The target is a DUF1330 domain-containing protein from Rhodobacterales, a member of a family named for its unknown function. The binder is a nanobody, a single antibody domain that meets its target mainly through three loops, CDR1, CDR2 and CDR3. Residues in both chains are counted sequentially from the first one shown, not by an antibody numbering scheme.

Target sequence: MPKGYWIVHIKVTDPETYRRYADQAPAIVARLGGAYTVDAGHSDTVEGDASLDRHVVVGFPSYHAAVAAFRSEAYQAVVPLRQASAECFFTLAEGA

Starting binder sequence: EVQLVESGGGLVQAGGSLRLSCVASGITIRYDVLAWYRQPPGNERDWVATIWRGRIYYADSVKGRFTVSRDNAKNTLYLQMNSLEPEDTATYYCWDWWDDIWGQGTLVTVSS

Co-folded model of the target and the binder:
Amino acid sequence: MPKGYWIVHIKVTDPETYRRYADQAPAIVARLGGAYTVDAGHSDTVEGDASLDRHVVVGFPSYHAAVAAFRSEAYQAVVPLRQASAECFFTLAEGA
Amino acid sequence: EVQLVESGGGLVQAGGSLRLSCVASGITIRYDVLAWYRQPPGNERDWVATIWRGRIYYADSVKGRFTVSRDNAKNTLYLQMNSLEPEDTATYYCWDWWDDIWGQGTLVTVSS
């Protein structure tokens, strides 16, 4: 079964508030059956707009699991912290 | 073939301790994402804890009482359960995220 992914490109605009999100999100992701495959590690944007300089990829057992996790009450509870503190392009994608 | 085999379950008095083991084959647990789940009688499976690259995340209901560890030489994941409560009664399962594989489970019963 193909994995499902959260693919997120982030520019942090309020580091203190973002830290509150970032302190909670990994445990919520783990609870929802996700695992980080890229967790804001070293990166170079080699083409395009480099302003979104933080990159996160979370894998789930299926695309349906990725969608359900995004829509879950648990994850949605912390979304306001992320949205208030960061600009994000957040894509749900099915893997190969 | 990936296999996960849980053991260490049993009957224990409230306040007691128990250590569960999950022996893995077909994967190297050092490089994988593994989790403990539990299924209380008549209820759905609940997340307990996850280990990923030395980071460990716990459900709020077990934080401070349960500890995950691993022995890479034995390819074994452990769940140390302290201060057990009757609400901890469940079948405990080991889960491999990468292959989406579950073990058979081991029953823990906590009597009051």

The site on the target is made largely of small or greasy residues. Pro26, Ala27, Ala30 and Arg31 lie in helices, Ala35, Thr37, Gly59 and Phe60 in strands, and Lys3, Gly33, Gly34 and Pro61 in loops. Such a surface offers little side chain to grip, but it leaves room for large binder side chains and exposes backbone that can accept or donate hydrogen bonds.

The starting binder covers it in three parts. From CDR1, Val33 rests on target Ala35. From CDR2, Thr50 and Tyr57 lie against the helix residues, Trp52 meets target Tyr36, and Arg55 forms a salt bridge with target Asp39, while framework Trp47 sits on Ala30 and Arg31. From CDR3, Trp95 and Trp97 cover the glycines, Ala35 and Pro61. Every structure and every outcome below is computed; no experiment has tested any of them.

Trial 1 makes a single change, W98Q, in CDR3. Trp98 hydrogen-bonds to target Lys3 through its backbone, with no steady side-chain contact. In terms of binding the target, W98Q presumably makes the binder far superior to the incumbent, a large predicted gain. Gln98 keeps the backbone bond, as a change of side chain can allow, while neighbouring Trp97 loses its contact with Pro61. The contacts do not explain the gain. W98Q is carried forward.

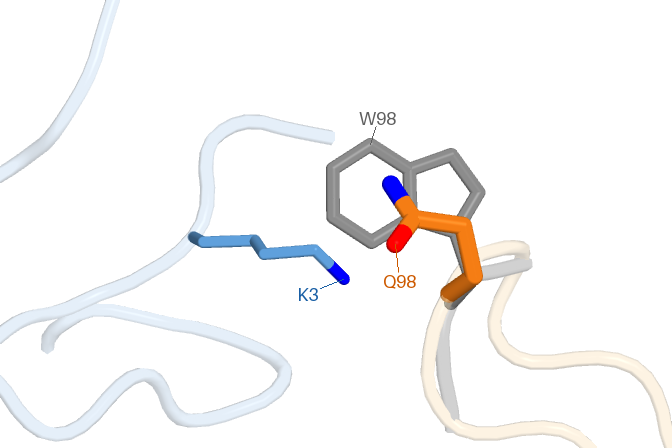
Close-up of W98Q beside target Lys3, with the old side chain in gray, the new one in orange and the target in blue. Dashes in these pictures mark polar contacts in a single prediction; the text follows the consensus of the predictions, so the two can differ.

Trial 2 combines T50G + R53S + Y57R + D100R. Thr50 touches target Ala30, and Tyr57 lies across Pro26, Ala27 and Ala30. Arg53 has no steady contact, and Asp100 only grazes Pro61. Together the changes are predicted to render the binder far less sticky toward the target, so the incumbent stays. The model gives no dependable placement for the variant, so its new contacts cannot be read. One likely factor is Y57R, which trades an aromatic ring for a charged chain over a greasy patch, though four changes share the result.

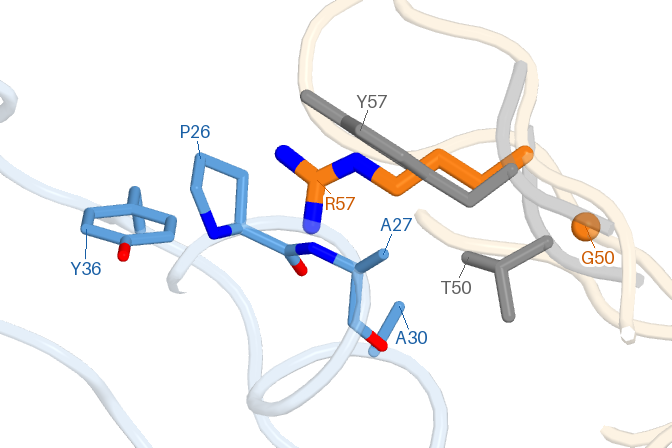
Close-up of Y57R and T50G near target Pro26, Ala27, Ala30 and Tyr36, with the variant laid onto the earlier design's pose.

Trial 3 combines D32H + V33Q + G54D + D100N. Val33 rests on target Ala35 and Asp100 grazes Pro61, while Asp32 and Gly54 touch nothing steadily. With these changes in place, the binder appears to outbind the incumbent, a plain predicted improvement. Gln33 still lies against Ala35, and its side chain now also hydrogen-bonds to the backbone of Gly34. Asn100 grazes Pro61 as before, and positions 32 and 54 remain without contacts. Elsewhere, Trp52 loses most of its hold on Tyr36, and Trp97 loses a hydrogen bond to Gly59. The polar Gln33 probably helps, but it is not tested alone. All four changes are carried forward.

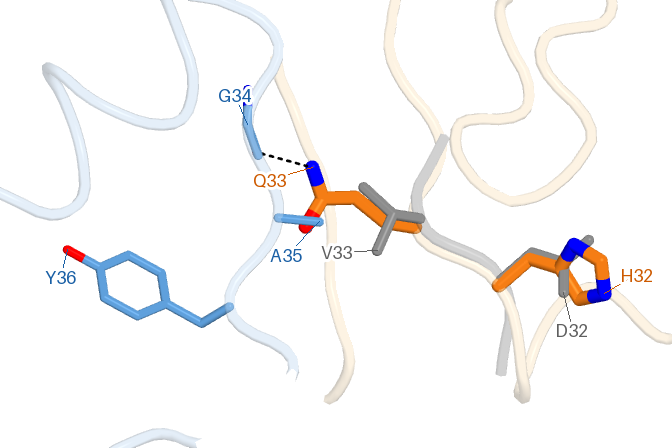
Close-up of V33Q and D32H near target Gly34, Ala35 and Tyr36.

Trial 4 combines W52Y + R55S + Y57H + N100K. Trp52 and Asn100 have only marginal contacts, with Tyr36 and Pro61. Arg55 holds its salt bridge with target Asp39, and Tyr57 covers Pro26, Ala27 and Ala30. In terms of binding the target, the set presumably makes the binder far inferior to the incumbent, which stays. No trustworthy pose emerges to show what replaces the old contacts. R55S removes the positive charge that pairs with Asp39, a plausible part of the predicted loss, but the share of each change is unknown.

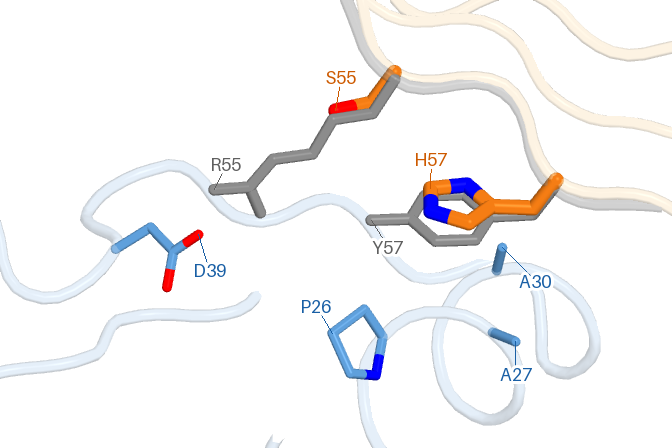
Close-up of Y57H and R55S near target Pro26, Ala27, Ala30 and Asp39, with the variant laid onto the earlier design's pose.

Trial 5 combines Q33F + Y57M + W97E + Q98R. Gln33 touches Ala35 and bonds to Gly34, Tyr57 covers the helix residues, and Gln98 holds Lys3 through its backbone. Trp97 is the busiest residue: it lies against Lys3, Ala35, Gly59 and Phe60, bonds to Lys3 through its backbone, and reaches the backbone of Gly33 with its side chain. The combination is predicted to leave the binder far less sticky toward the target, and the incumbent stays. The variant's pose is too uncertain to interpret. Glu97 is smaller than tryptophan, charged and not aromatic, so it probably cannot cover the same surface, though the other three changes may matter too.

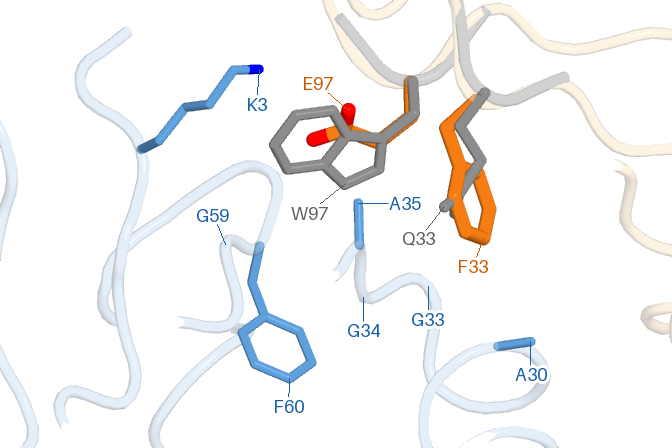
Close-up of W97E and Q33F near target Lys3, Ala30, Gly33, Gly34, Ala35, Gly59 and Phe60, with the variant laid onto the earlier design's pose.

Trial 6 makes one change, R30K, in CDR1, where Arg30 has no steady contact with the target. With R30K in place, the binder appears to match the incumbent, by prediction, and the incumbent stays. Lys30 also touches nothing steadily. It keeps the positive charge at a position away from the contacts, which probably accounts for the small effect.

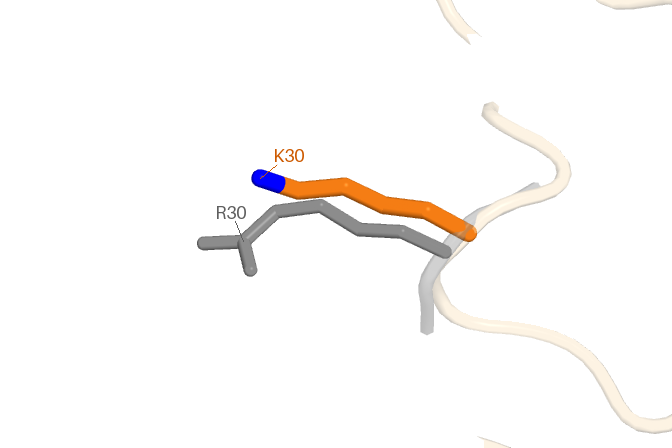
Close-up of R30K, with no target residue close enough to be drawn.

Trial 7 combines T50D + R55Y + Y57F + W95A. Thr50 touches Ala30, Arg55 pairs with Asp39, Tyr57 covers Pro26, Ala27 and Ala30, and Trp95 lies on target Gly33 and Pro61. In terms of binding the target, these changes presumably make the binder far inferior to the incumbent, which is kept. The new arrangement is not resolved with any confidence. W95A strips away a large aromatic surface and may well contribute, but the trial cannot separate it from its companions.

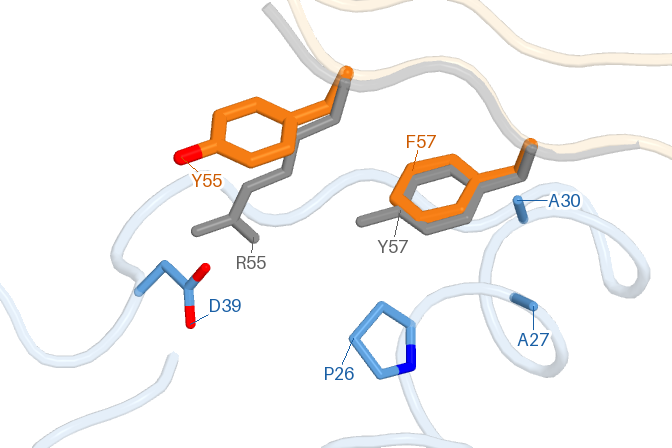
Close-up of Y57F and R55Y near target Pro26, Ala27, Ala30 and Asp39, with the variant laid onto the earlier design's pose.

Trial 8 combines Q33L + T50A + Y57R + W95Y. The residues replaced are Gln33, on Ala35 and Gly34; Thr50, on Ala30; Tyr57, on the helix residues; and Trp95, on Gly33 and Pro61. The predicted effect is a binder far less sticky toward the target, and the incumbent stays. Again the contacts of the variant cannot be trusted. Leu33 cannot make the side-chain hydrogen bond that Gln33 makes to Gly34, which is one possible cost among four changes.

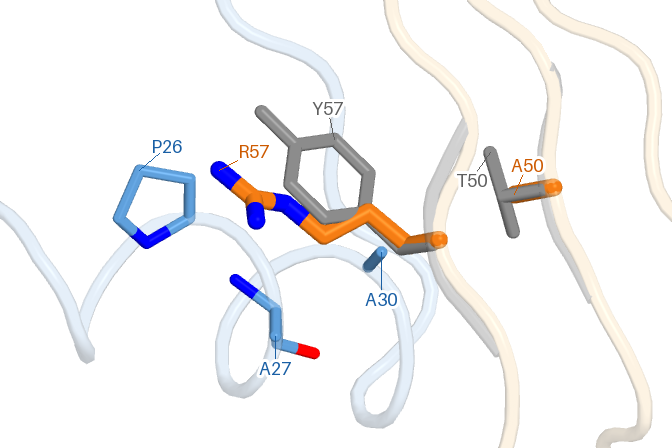
Close-up of Y57R and T50A near target Pro26, Ala27 and Ala30, with the variant laid onto the earlier design's pose.

Trial 9 combines R55G + Y57F + W97L + N100S. Arg55 pairs with Asp39, Tyr57 covers the helix residues, Trp97 spans Lys3, Ala35, Gly59 and Phe60 with its added hydrogen bonds, and Asn100 grazes Pro61. With the four in place, the binder appears to underperform the incumbent by a wide predicted margin, and nothing is carried forward. The model settles on no clear interface. Leu97 is greasy but smaller than tryptophan, and its side chain cannot hydrogen-bond to Gly33, a likely but unisolated weakness.

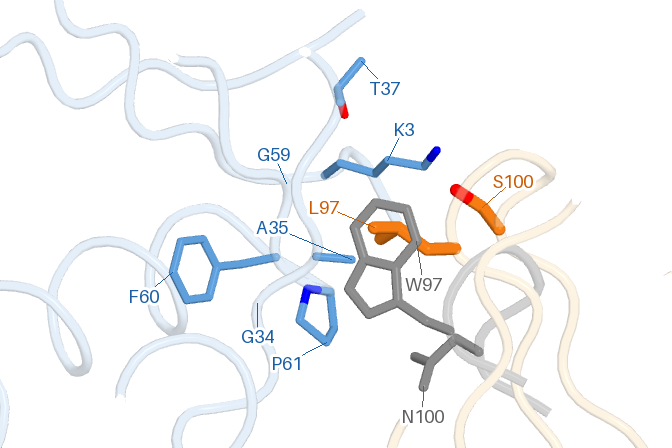
Close-up of W97L and N100S near target Lys3, Gly34, Ala35, Thr37, Gly59, Phe60 and Pro61.

Trial 10 combines Q33F + T50D + Y57V + Q98W. Gln33 serves Ala35 and Gly34, Thr50 touches Ala30, Tyr57 covers Pro26, Ala27 and Ala30, and Gln98 bonds to Lys3 through its backbone. In terms of binding the target, the set presumably makes the binder far inferior to the incumbent, which remains. How the variant would sit is unclear. T50D sets a negative charge where a small neutral residue met an alanine, a plausible penalty, though not one this trial can single out.

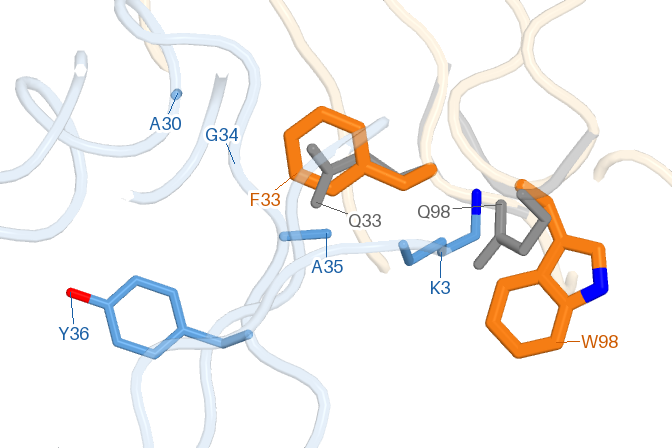
Close-up of Q98W and Q33F near target Lys3, Ala30, Gly34, Ala35 and Tyr36, with the variant laid onto the earlier design's pose.

Trial 11 makes one change, W97Y. Trp97 lies against target Lys3, Ala35, Gly59 and Phe60, bonds to Lys3 through its backbone, and bonds to the backbone of Gly33 through its side chain. This change alone is predicted to render the binder far less sticky toward the target, so the incumbent stays. No reliable set of contacts replaces the old one. Tyrosine is aromatic and can hydrogen-bond, so the smaller size of its ring system is the likelier problem.

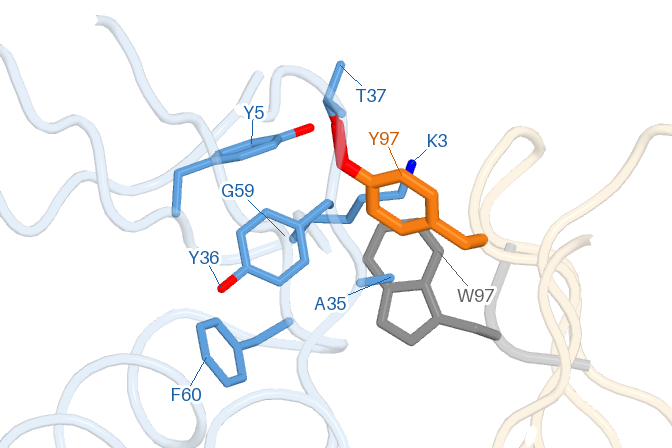
Close-up of W97Y near target Lys3, Tyr5, Ala35, Tyr36, Thr37, Gly59 and Phe60.

Trial 12 combines R55K + W95G + Q98W + N100I. Arg55 pairs with Asp39, Trp95 lies on Gly33 and Pro61, Gln98 bonds to Lys3 through its backbone, and Asn100 grazes Pro61. With these changes, the binder appears to underperform the incumbent, and the predicted drop is large; the incumbent stays. The variant's interface cannot be read with confidence. W95G leaves no side chain to cover Gly33 and Pro61, which probably hurts, while the effects of the other three remain unknown.

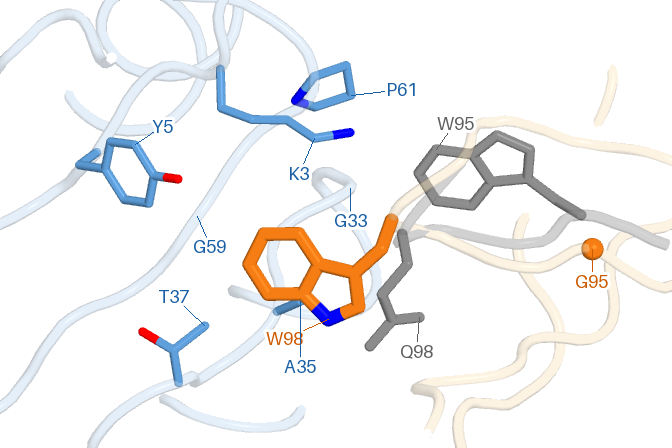
Close-up of Q98W and W95G near target Lys3, Tyr5, Gly33, Ala35, Thr37, Gly59 and Pro61.

Trial 13 combines R30K + W52G + Y57F + D99E. Tyr57 covers Pro26, Ala27 and Ala30, and Trp52 just reaches Tyr36. Arg30 and Asp99 have no steady contacts. In terms of binding the target, the set presumably makes the binder superior to the incumbent, a plain predicted gain. Phe57 keeps all three contacts, which suggests that the ring matters more here than the tyrosine hydroxyl. Gly52, Lys30 and Glu99 touch nothing steadily, and Trp97 regains its side-chain hydrogen bond to the backbone of Gly59. Which change brings the gain is not resolved. All four are carried forward.

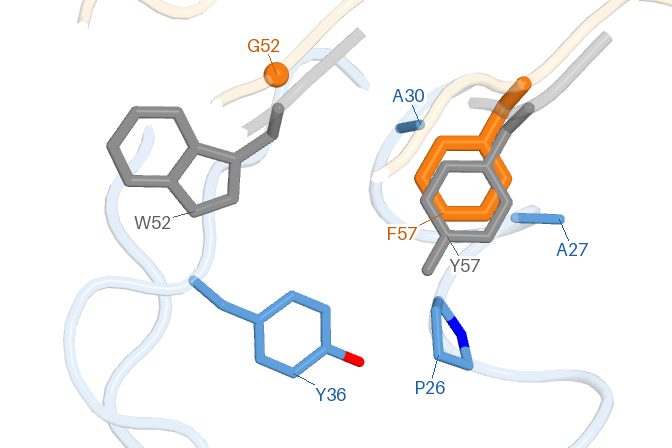
Close-up of Y57F and W52G near target Pro26, Ala27, Ala30 and Tyr36.

Trial 14 combines Q33N + R55K + F57M + W95S. In the present incumbent, Arg55 rests on target Pro26, beside Phe57 on Pro26, Ala27 and Ala30. Gln33 holds Ala35 and Gly34, and Trp95 covers Gly33 and Pro61. The prediction is a binder far less sticky toward the target, and the incumbent stays. The variant has no well-defined pose. Ser95 is small and polar where a broad aromatic side chain sat, a probable handicap, but three other contacts change with it.

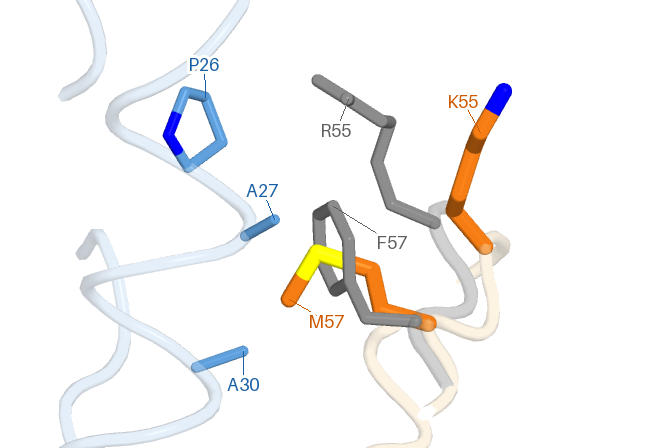
Close-up of F57M and R55K near target Pro26, Ala27 and Ala30, with the variant laid onto the earlier design's pose.

Trial 15 combines T50I + R55Y + F57M + Q98E. Thr50 touches Ala30, Arg55 rests on Pro26, Phe57 covers the helix residues, and Gln98 bonds to Lys3 through its backbone. With the set in place, the binder appears to fall far behind the incumbent, by prediction, and the incumbent is retained. The model cannot say where the new side chains settle. Met57 is greasy but lacks an aromatic ring, which may be part of the loss; the blame cannot be divided further.

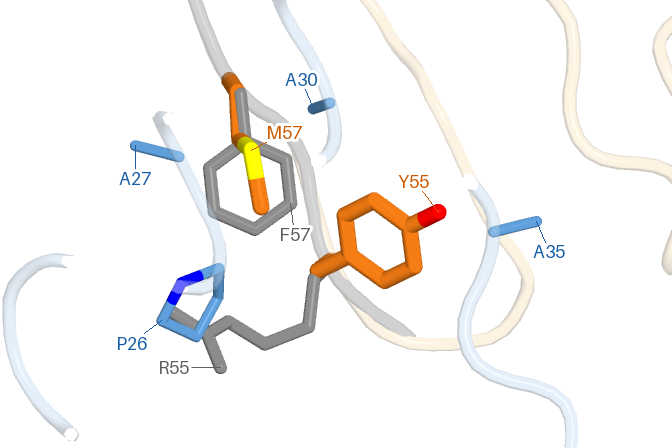
Close-up of F57M and R55Y near target Pro26, Ala27, Ala30 and Ala35, with the variant laid onto the earlier design's pose.

Trial 16 makes one change, W95A. Trp95 lies against target Gly33 and Pro61. In terms of binding the target, W95A presumably makes the binder far inferior to the incumbent, which stays. The pose of the variant is not dependable. Since nothing else changes, the predicted loss belongs to this position, and alanine is probably too small to cover what tryptophan covers.

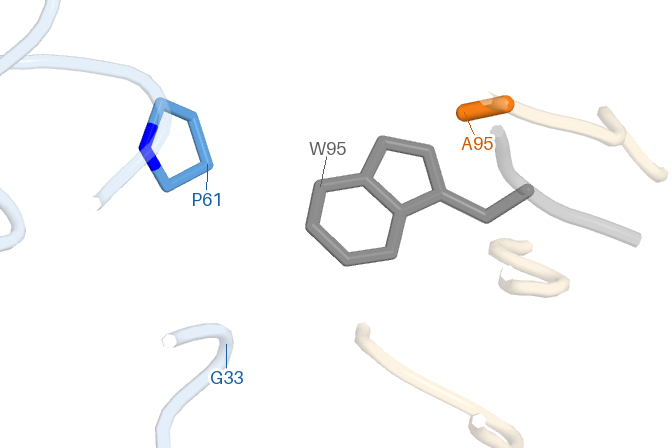
Close-up of W95A near target Gly33 and Pro61.

Trial 17 combines T50Y + R55P + F57L + N100P. Thr50 touches Ala30, Arg55 rests on Pro26, Phe57 covers Pro26, Ala27 and Ala30, and Asn100 grazes Pro61. Together they are predicted to make the binder far less sticky toward the target, and the incumbent stays. No firm contacts can be assigned to the variant. Tyr50 is much bulkier than threonine and may crowd the surface near Ala30, though any of the four could contribute.

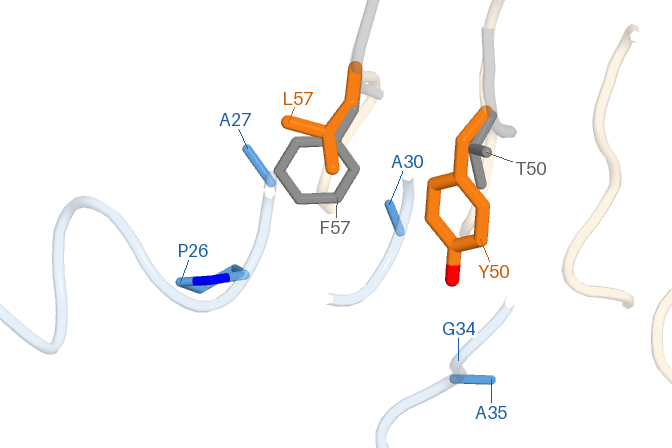
Close-up of F57L and T50Y near target Pro26, Ala27, Ala30, Gly34 and Ala35, with the variant laid onto the earlier design's pose.

The best design overall is therefore the one from trial 13. It carries R30K + D32H + V33Q + W52G + G54D + Y57F + W98Q + D99E + D100N relative to the start, and is predicted to bind far more strongly than the starting binder.

Final binder sequence: EVQLVESGGGLVQAGGSLRLSCVASGITIKYHQLAWYRQPPGNERDWVATIGRDRIFYADSVKGRFTVSRDNAKNTLYLQMNSLEPEDTATYYCWDWQENIWGQGTLVTVSS

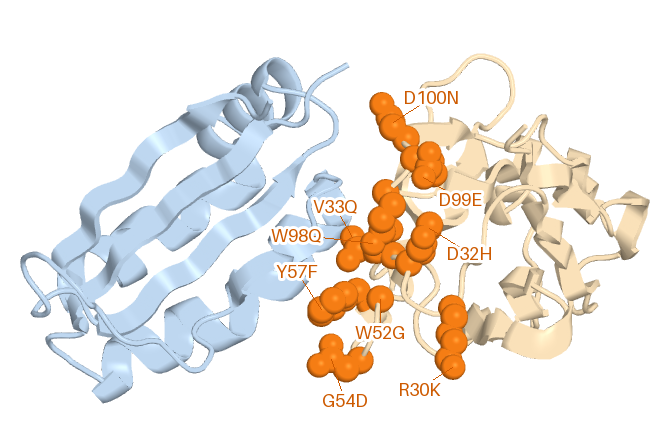
The whole final complex, with the target in pale blue, the binder in pale orange and the side chains that differ from the start as orange spheres.

What this target wants from a binder, as far as the predictions go, is broad aromatic cover over small residues. The clearest positions are 97 and 95 in CDR3. Both favor tryptophan: W97Y and W95A each bring a large predicted loss alone, and every other replacement tried there falls in a losing set. Position 98 favors glutamine over tryptophan in the starting design, the one large gain traced to a single change, although its contact with Lys3 is made by the backbone. Returning to tryptophan, or bringing in a charged residue, appears only in losing sets.

The evidence for CDR2 and CDR1 is less direct. Position 57 seems to need an aromatic ring over Pro26, Ala27 and Ala30. Tyrosine and phenylalanine both serve in leading designs, while arginine, histidine, methionine, valine and leucine occur only in losing combinations. Position 33 favors glutamine, which can touch Ala35 and hydrogen-bond to Gly34. Threonine at 50 and arginine at 55 are best left alone, since every set that alters either one loses, but neither is tested singly. Position 100 tolerates asparagine, with no replacement for it succeeding so far. Position 30 accepts arginine or lysine alike, and glycine at 52 is compatible with the best design. The predictions favor keeping the two CDR3 tryptophans and the aromatic ring at 57, avoiding small or charged substitutes there, and testing changes at the other contact positions one at a time.